Mutating a minibinder against a DUF721 domain-containing protein

The target was a DUF721 domain-containing protein, or possibly one domain of it.

Target sequence: MQHISRAIEKFLRKSGLEKGVAQQKALFVWSNVVGEKVAENTEAEKVDHGVLMVKTSTPAWRQELQLQKKDIIKKLNKELRKKVIKDIRFL

Starting minibinder, 66 residues: SLARKERNLRNLAAFKNRLMAEGKAFIRKELEREGASEEEIEEEKQAYQEQLNDKMRPYFEMIEAQ

Every structure and binding outcome here came from prediction, and nothing was measured.

The first round changed the binder from I to V at position 27, and the predicted stability of the complex stayed about the same. In the binder's first helix, I27 rested against the target's I8, and valine did too. Both side chains are branched and hydrophobic, so being a carbon shorter apparently mattered little. The starting design remained the incumbent, the best design so far and the basis for the next mutation.

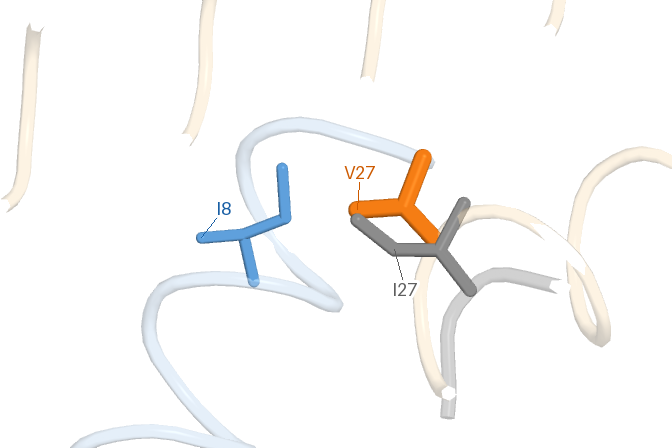
I to V at binder position 27 near target I8, with the old side chain gray, the new one orange and target residues blue. Here and below, any dashes link polar atoms that lie close in one sampled model; the text counts only contacts that most of the models share.

Round two, L to A at position 52, was predicted to destabilize the complex. L52, in the binder's second helix, had no consistent contact with the target, yet the alanine variant could not be placed with confidence. Direct contacts did not explain this, although the leucine may have supported the binder's own fold. It was retained.

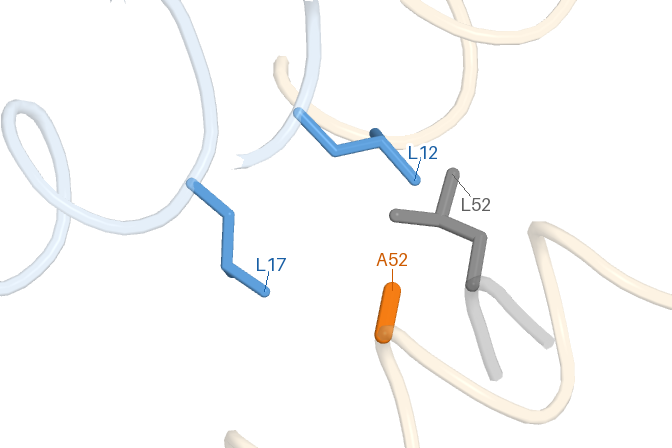
L to A at binder position 52, with target L12 and L17.

Round three combined N to D at position 8 with K to Y at position 55, and the pair was predicted to be destabilizing. The binder's N8 had touched target L27, while its K55 lay against target L12 and L17. The variant had no reliable binding arrangement. Either a negative charge beside leucine or a ring replacing flexible lysine could have been responsible, and neither mutation went forward.

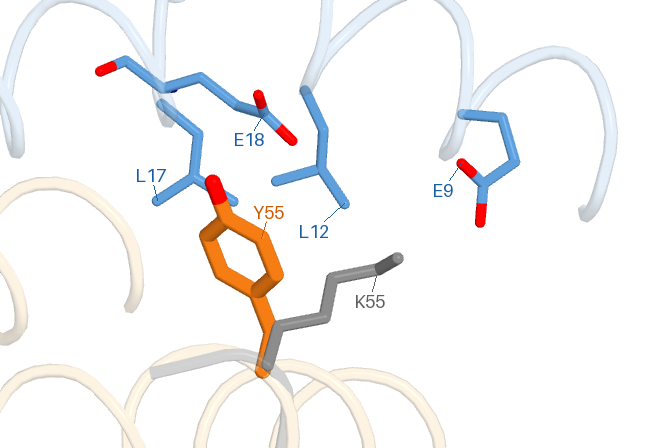
K to Y at binder position 55, overlaid on the earlier design's pose, with target E9, L12, L17 and E18.

In round four, F to S at position 15 destabilized the modelled complex. From the binder's first helix, the phenylalanine had covered target L17, G20 and V21. Small, polar serine offers little to such a hydrophobic patch, which may explain why the binder's placement became uncertain. The incumbent stood.

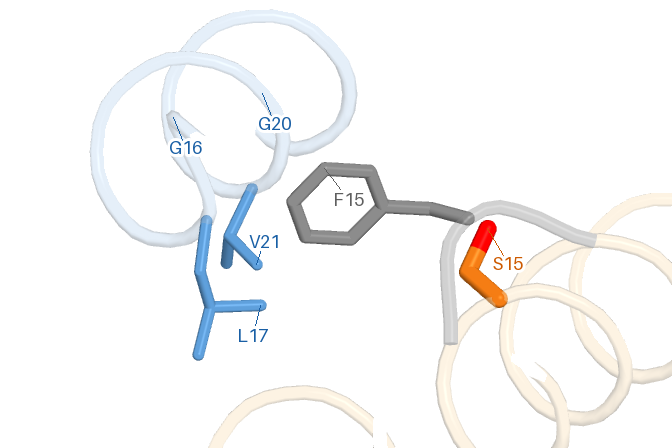
F to S at binder position 15, with target G16, L17, G20 and V21.

Round five made G to W at position 23, and the prediction was a less stable complex. The glycine, in the first helix, only grazed target F11, and with tryptophan no convincing docked structure emerged. A light contact need not mean spare room, and the large ring may simply not have fitted. Glycine stayed.

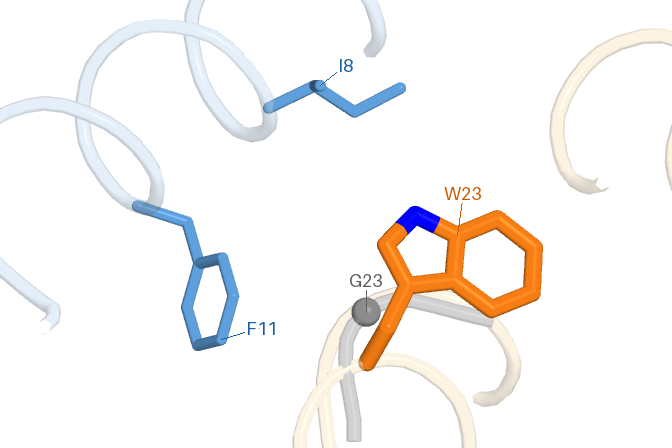
G to W at binder position 23, with target I8 and F11.

F to Y at position 15, in round six, was predicted to destabilize the complex and was dropped. Tyrosine preserves the ring that had met target L17, G20 and V21, but this variant could not be positioned reliably. Its added hydroxyl may have been costly to bury, suggesting, as serine had, that this patch disfavored polar groups.

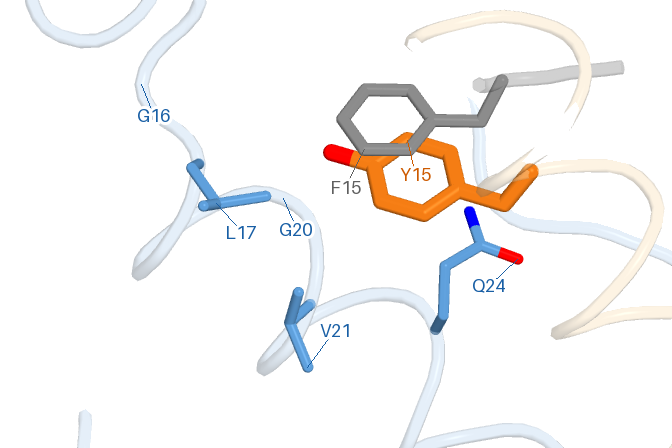
F to Y at binder position 15, with target L17, G20, V21 and Q24.

Round seven paired F to M at position 15 with Q to H at position 51, leaving predicted stability essentially unchanged. Of the ring's partners, methionine kept only target G20. The binder's Q51 had hydrogen bonded to target E9, whereas histidine merely brushed target L12. Elsewhere, binder E34 gained a hydrogen bond to target H3. Nonpolar methionine seemed tolerable in this combination, though gains may have offset losses. The incumbent was unchanged.

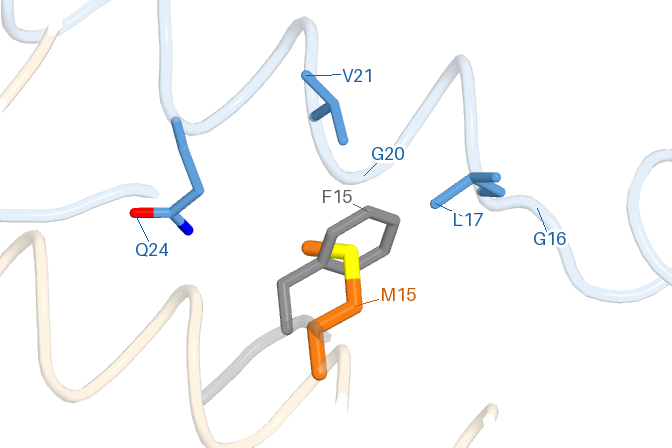
F to M at binder position 15, with target L17, G20, V21 and Q24.

Round eight brought L to K at position 19 and Q to F at position 51, which together were predicted to stabilize the complex. Lysine kept leucine's contact with target L17 and added a hydrogen bond to the backbone of target S15, as suits a hydrocarbon stem with a polar tip. On the second helix, phenylalanine traded the hydrogen bond to target E9 for hydrophobic packing against target I4 and L12.

Other contacts shifted too. Binder F26 left target A7 for K10 and K14, binder E30 reached target K10, and binder L31 and E44 lost their packing against target I4. Neither mutation was tested alone, so the credit belonged to the pair, and both entered the new incumbent.

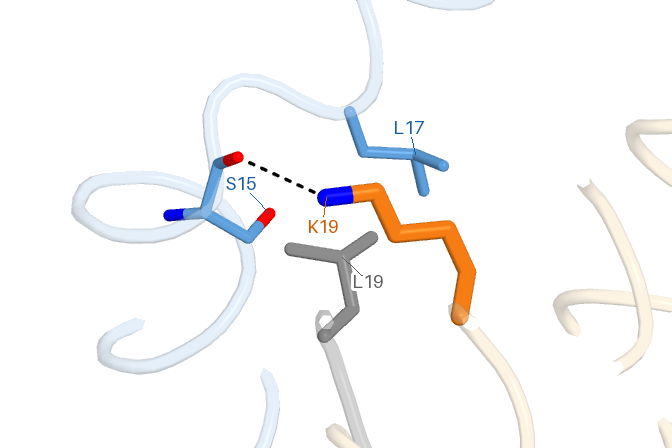
L to K at binder position 19, with target S15 and L17.

In round nine, N to R at position 11 further stabilized the predicted complex. The asparagine, in the first helix, had scarcely reached target Q24. Arginine formed a salt bridge with target E43 and a hydrogen bond to the backbone of target A44, both in a strand, while binder R4 gained a salt bridge with target E36. Arginine's length and hydrogen bond donors probably brought that strand within reach. This variant became the incumbent.

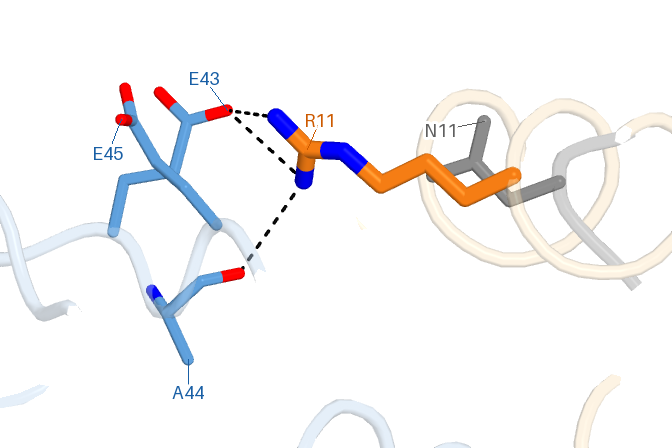
N to R at binder position 11, with target E43, A44 and E45.

Round ten, M to E at position 62, was predicted to stabilize the complex greatly. Near the end of the second helix, methionine had lain against target K25 and F28. Glutamate kept the F28 contact and made a salt bridge with K25, a charge pairing that plausibly drove the gain despite the nearby negative charge of target E79.

Meanwhile, binder R11 gave up its salt bridge with target E43 and settled against target L27, and binder L31 met target H3 and A7. Binder E44 lost a hydrogen bond to target S5, and binder F51 left target I4. The mutation joined the incumbent.

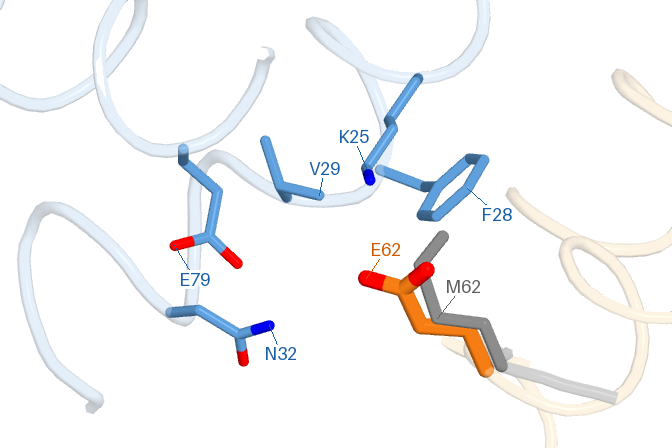
M to E at binder position 62, with target K25, F28, V29, N32 and E79.

Y to V at position 59 followed in round eleven, with a computed loss of stability. The second-helix tyrosine had spanned target V21, K25 and F28, but valine reached only K25 and F28. Binder K55 also lost target L17. The smaller side chain presumably covered too little of the target helix, and tyrosine was kept.

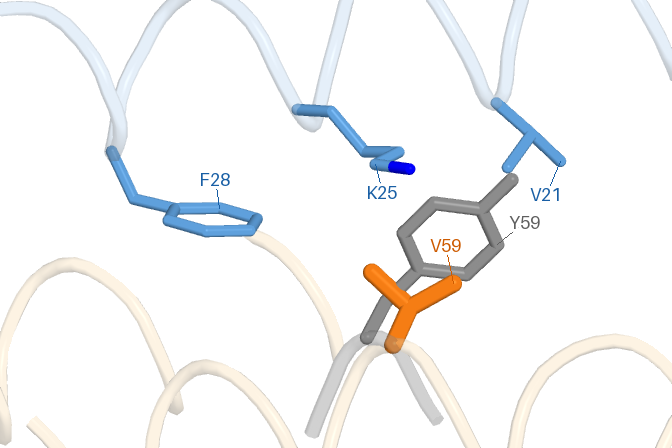
Y to V at binder position 59, with target V21, K25 and F28.

Round twelve changed R to V at position 11 and strongly destabilized the modelled complex. Valine still touched target L27, but its side chain could not hydrogen bond to the backbone of target A44. Binder R4 also lost target S31 and its salt bridge with target E36. As with the earlier asparagine, a short side chain seemed unable to secure this end of the interface. Arginine remained.

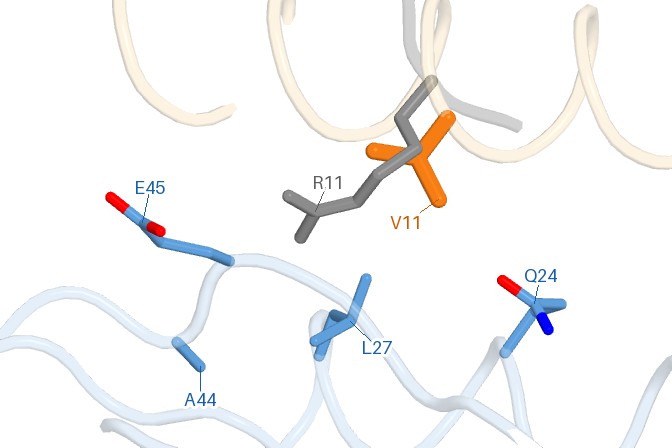
R to V at binder position 11, with target Q24, L27, A44 and E45.

For round thirteen, I to H at position 27, the prediction was a large destabilization. The incumbent's isoleucine made only glancing contact with target A7 and I8, yet histidine left the binding arrangement unresolved. Since valine had been tolerated earlier, this site probably suited an aliphatic side chain better than a polar ring. The mutation was discarded.

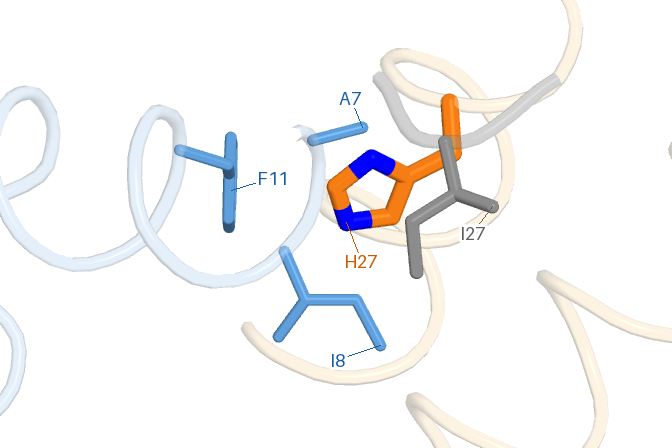
I to H at binder position 27, with target A7, I8 and F11.

In round fourteen, F to M at position 26 was predicted to destabilize the complex sharply. The first-helix ring had contacted target K10, F11 and K14, and methionine held F11 and K14 but missed K10. Binder R11, L31 and K55 also lost packing against target L27, H3 and L17, respectively. A broad, rigid ring may have fitted the lysine stems and the neighboring aromatic better than a flexible chain did. The incumbent held.

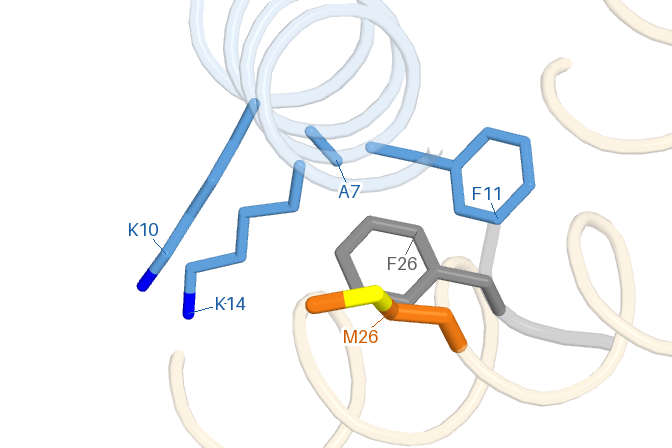
F to M at binder position 26, with target A7, K10, F11 and K14.

Round fifteen introduced L to H at position 12, and the computed complex was far less stable. The binder's leucine had leaned on target Q24, and that packing gave way to a backbone hydrogen bond. New contacts appeared near the start of the first helix, including binder S1 with target E36. However, binder R11 lost target L27 and A44, and binder F15 lost target V21. The additions apparently could not repay those losses, so leucine stayed.

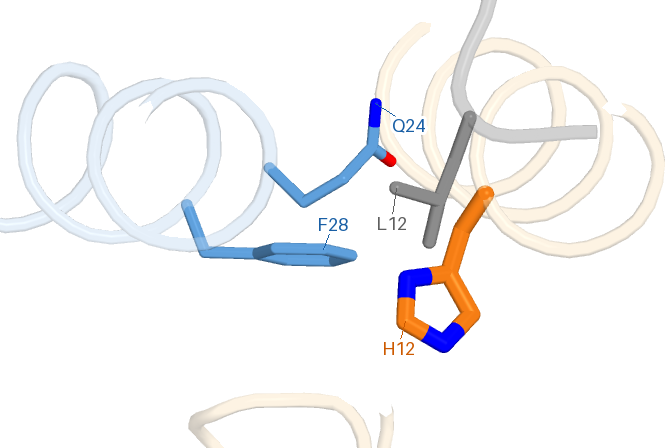
L to H at binder position 12, with target Q24 and F28.

Y to G at position 59, in round sixteen, was predicted to destabilize the complex. Where tyrosine had covered target V21, K25 and F28, glycine hardly touched F28. Binder E44 also changed its contacts around target I4 and S5. Glycine can weaken a helix, but lost packing was the likelier explanation shared with valine. The mutation was not kept.

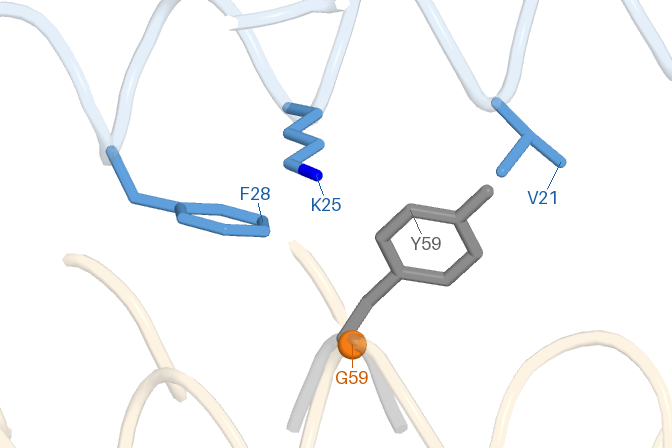
Y to G at binder position 59, with target V21, K25 and F28.

Round seventeen made G to Y at position 23, which greatly destabilized the predicted complex. Tyrosine pressed against target F11, which glycine had only skimmed, but binder E22 lost that same partner and binder F26 moved from target K10 to A7. Taken with the tryptophan result, this suggested that bulk here disturbed the neighbors. Glycine was retained.

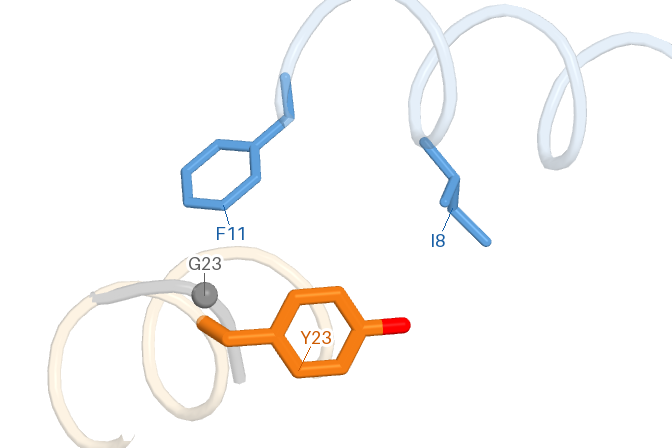
G to Y at binder position 23, with target I8 and F11.

Round eighteen combined F to S at position 15 with E to R at position 44, and a large destabilization was predicted. Binder F15 had covered target L17, G20, V21 and Q24. Binder E44, in the second helix, had touched target I4 and I8 and hydrogen bonded to the backbone of target S5 and I8, an acceptor role that arginine cannot fill. The variant had no trustworthy placement. Serine alone had already been unfavorable, so arginine's share was unknown, and neither was adopted.

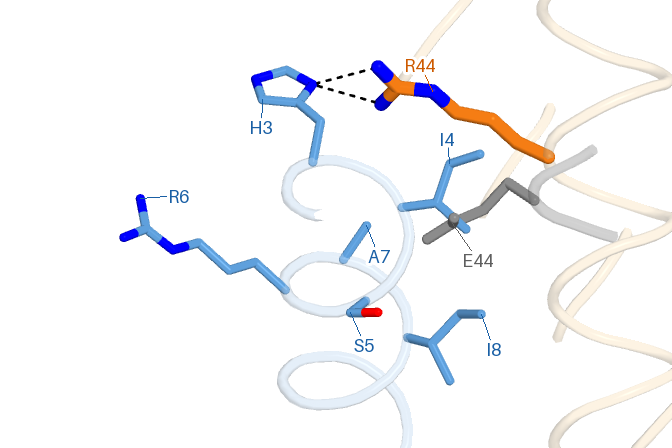
E to R at binder position 44, with target H3 through I8.

The best design overall was the incumbent from round ten, predicted to form a far more stable complex than the starting design, with a confidently modelled interface. It carried N to R at position 11, L to K at position 19, Q to F at position 51 and M to E at position 62.

Final sequence: SLARKERNLRRLAAFKNRKMAEGKAFIRKELEREGASEEEIEEEKQAYQEFLNDKMRPYFEEIEAQ

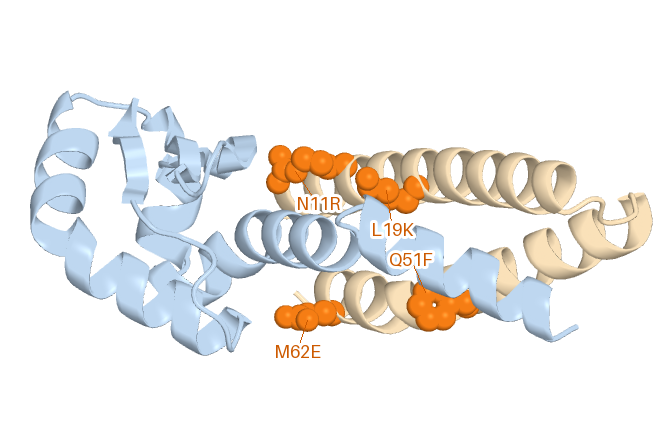
The whole final complex, with the target pale blue, the binder pale orange and side chains that differ from the start as orange spheres.

Against this target, the predictions favored broad nonpolar coverage by the binder's aromatic side chains: F15 over target L17, G20 and V21, F26 against target K10, F11 and K14, and Y59 across target V21, K25 and F28. Binder K19 and F51, beside target L17 and L12, were favored as a pair. Around that packing, the predictions rewarded a long hydrogen bond donor at binder position 11, reaching the backbone of target A44, and an acidic side chain at position 62, pairing with target K25.

They also favored keeping the binder's leucines at positions 12 and 52, glycine at 23, and isoleucine or valine at 27. The changes to avoid were polar groups at 15, histidine at 12 or 27, large rings at 23, methionine at 26, and small side chains at 11, 52 or 59.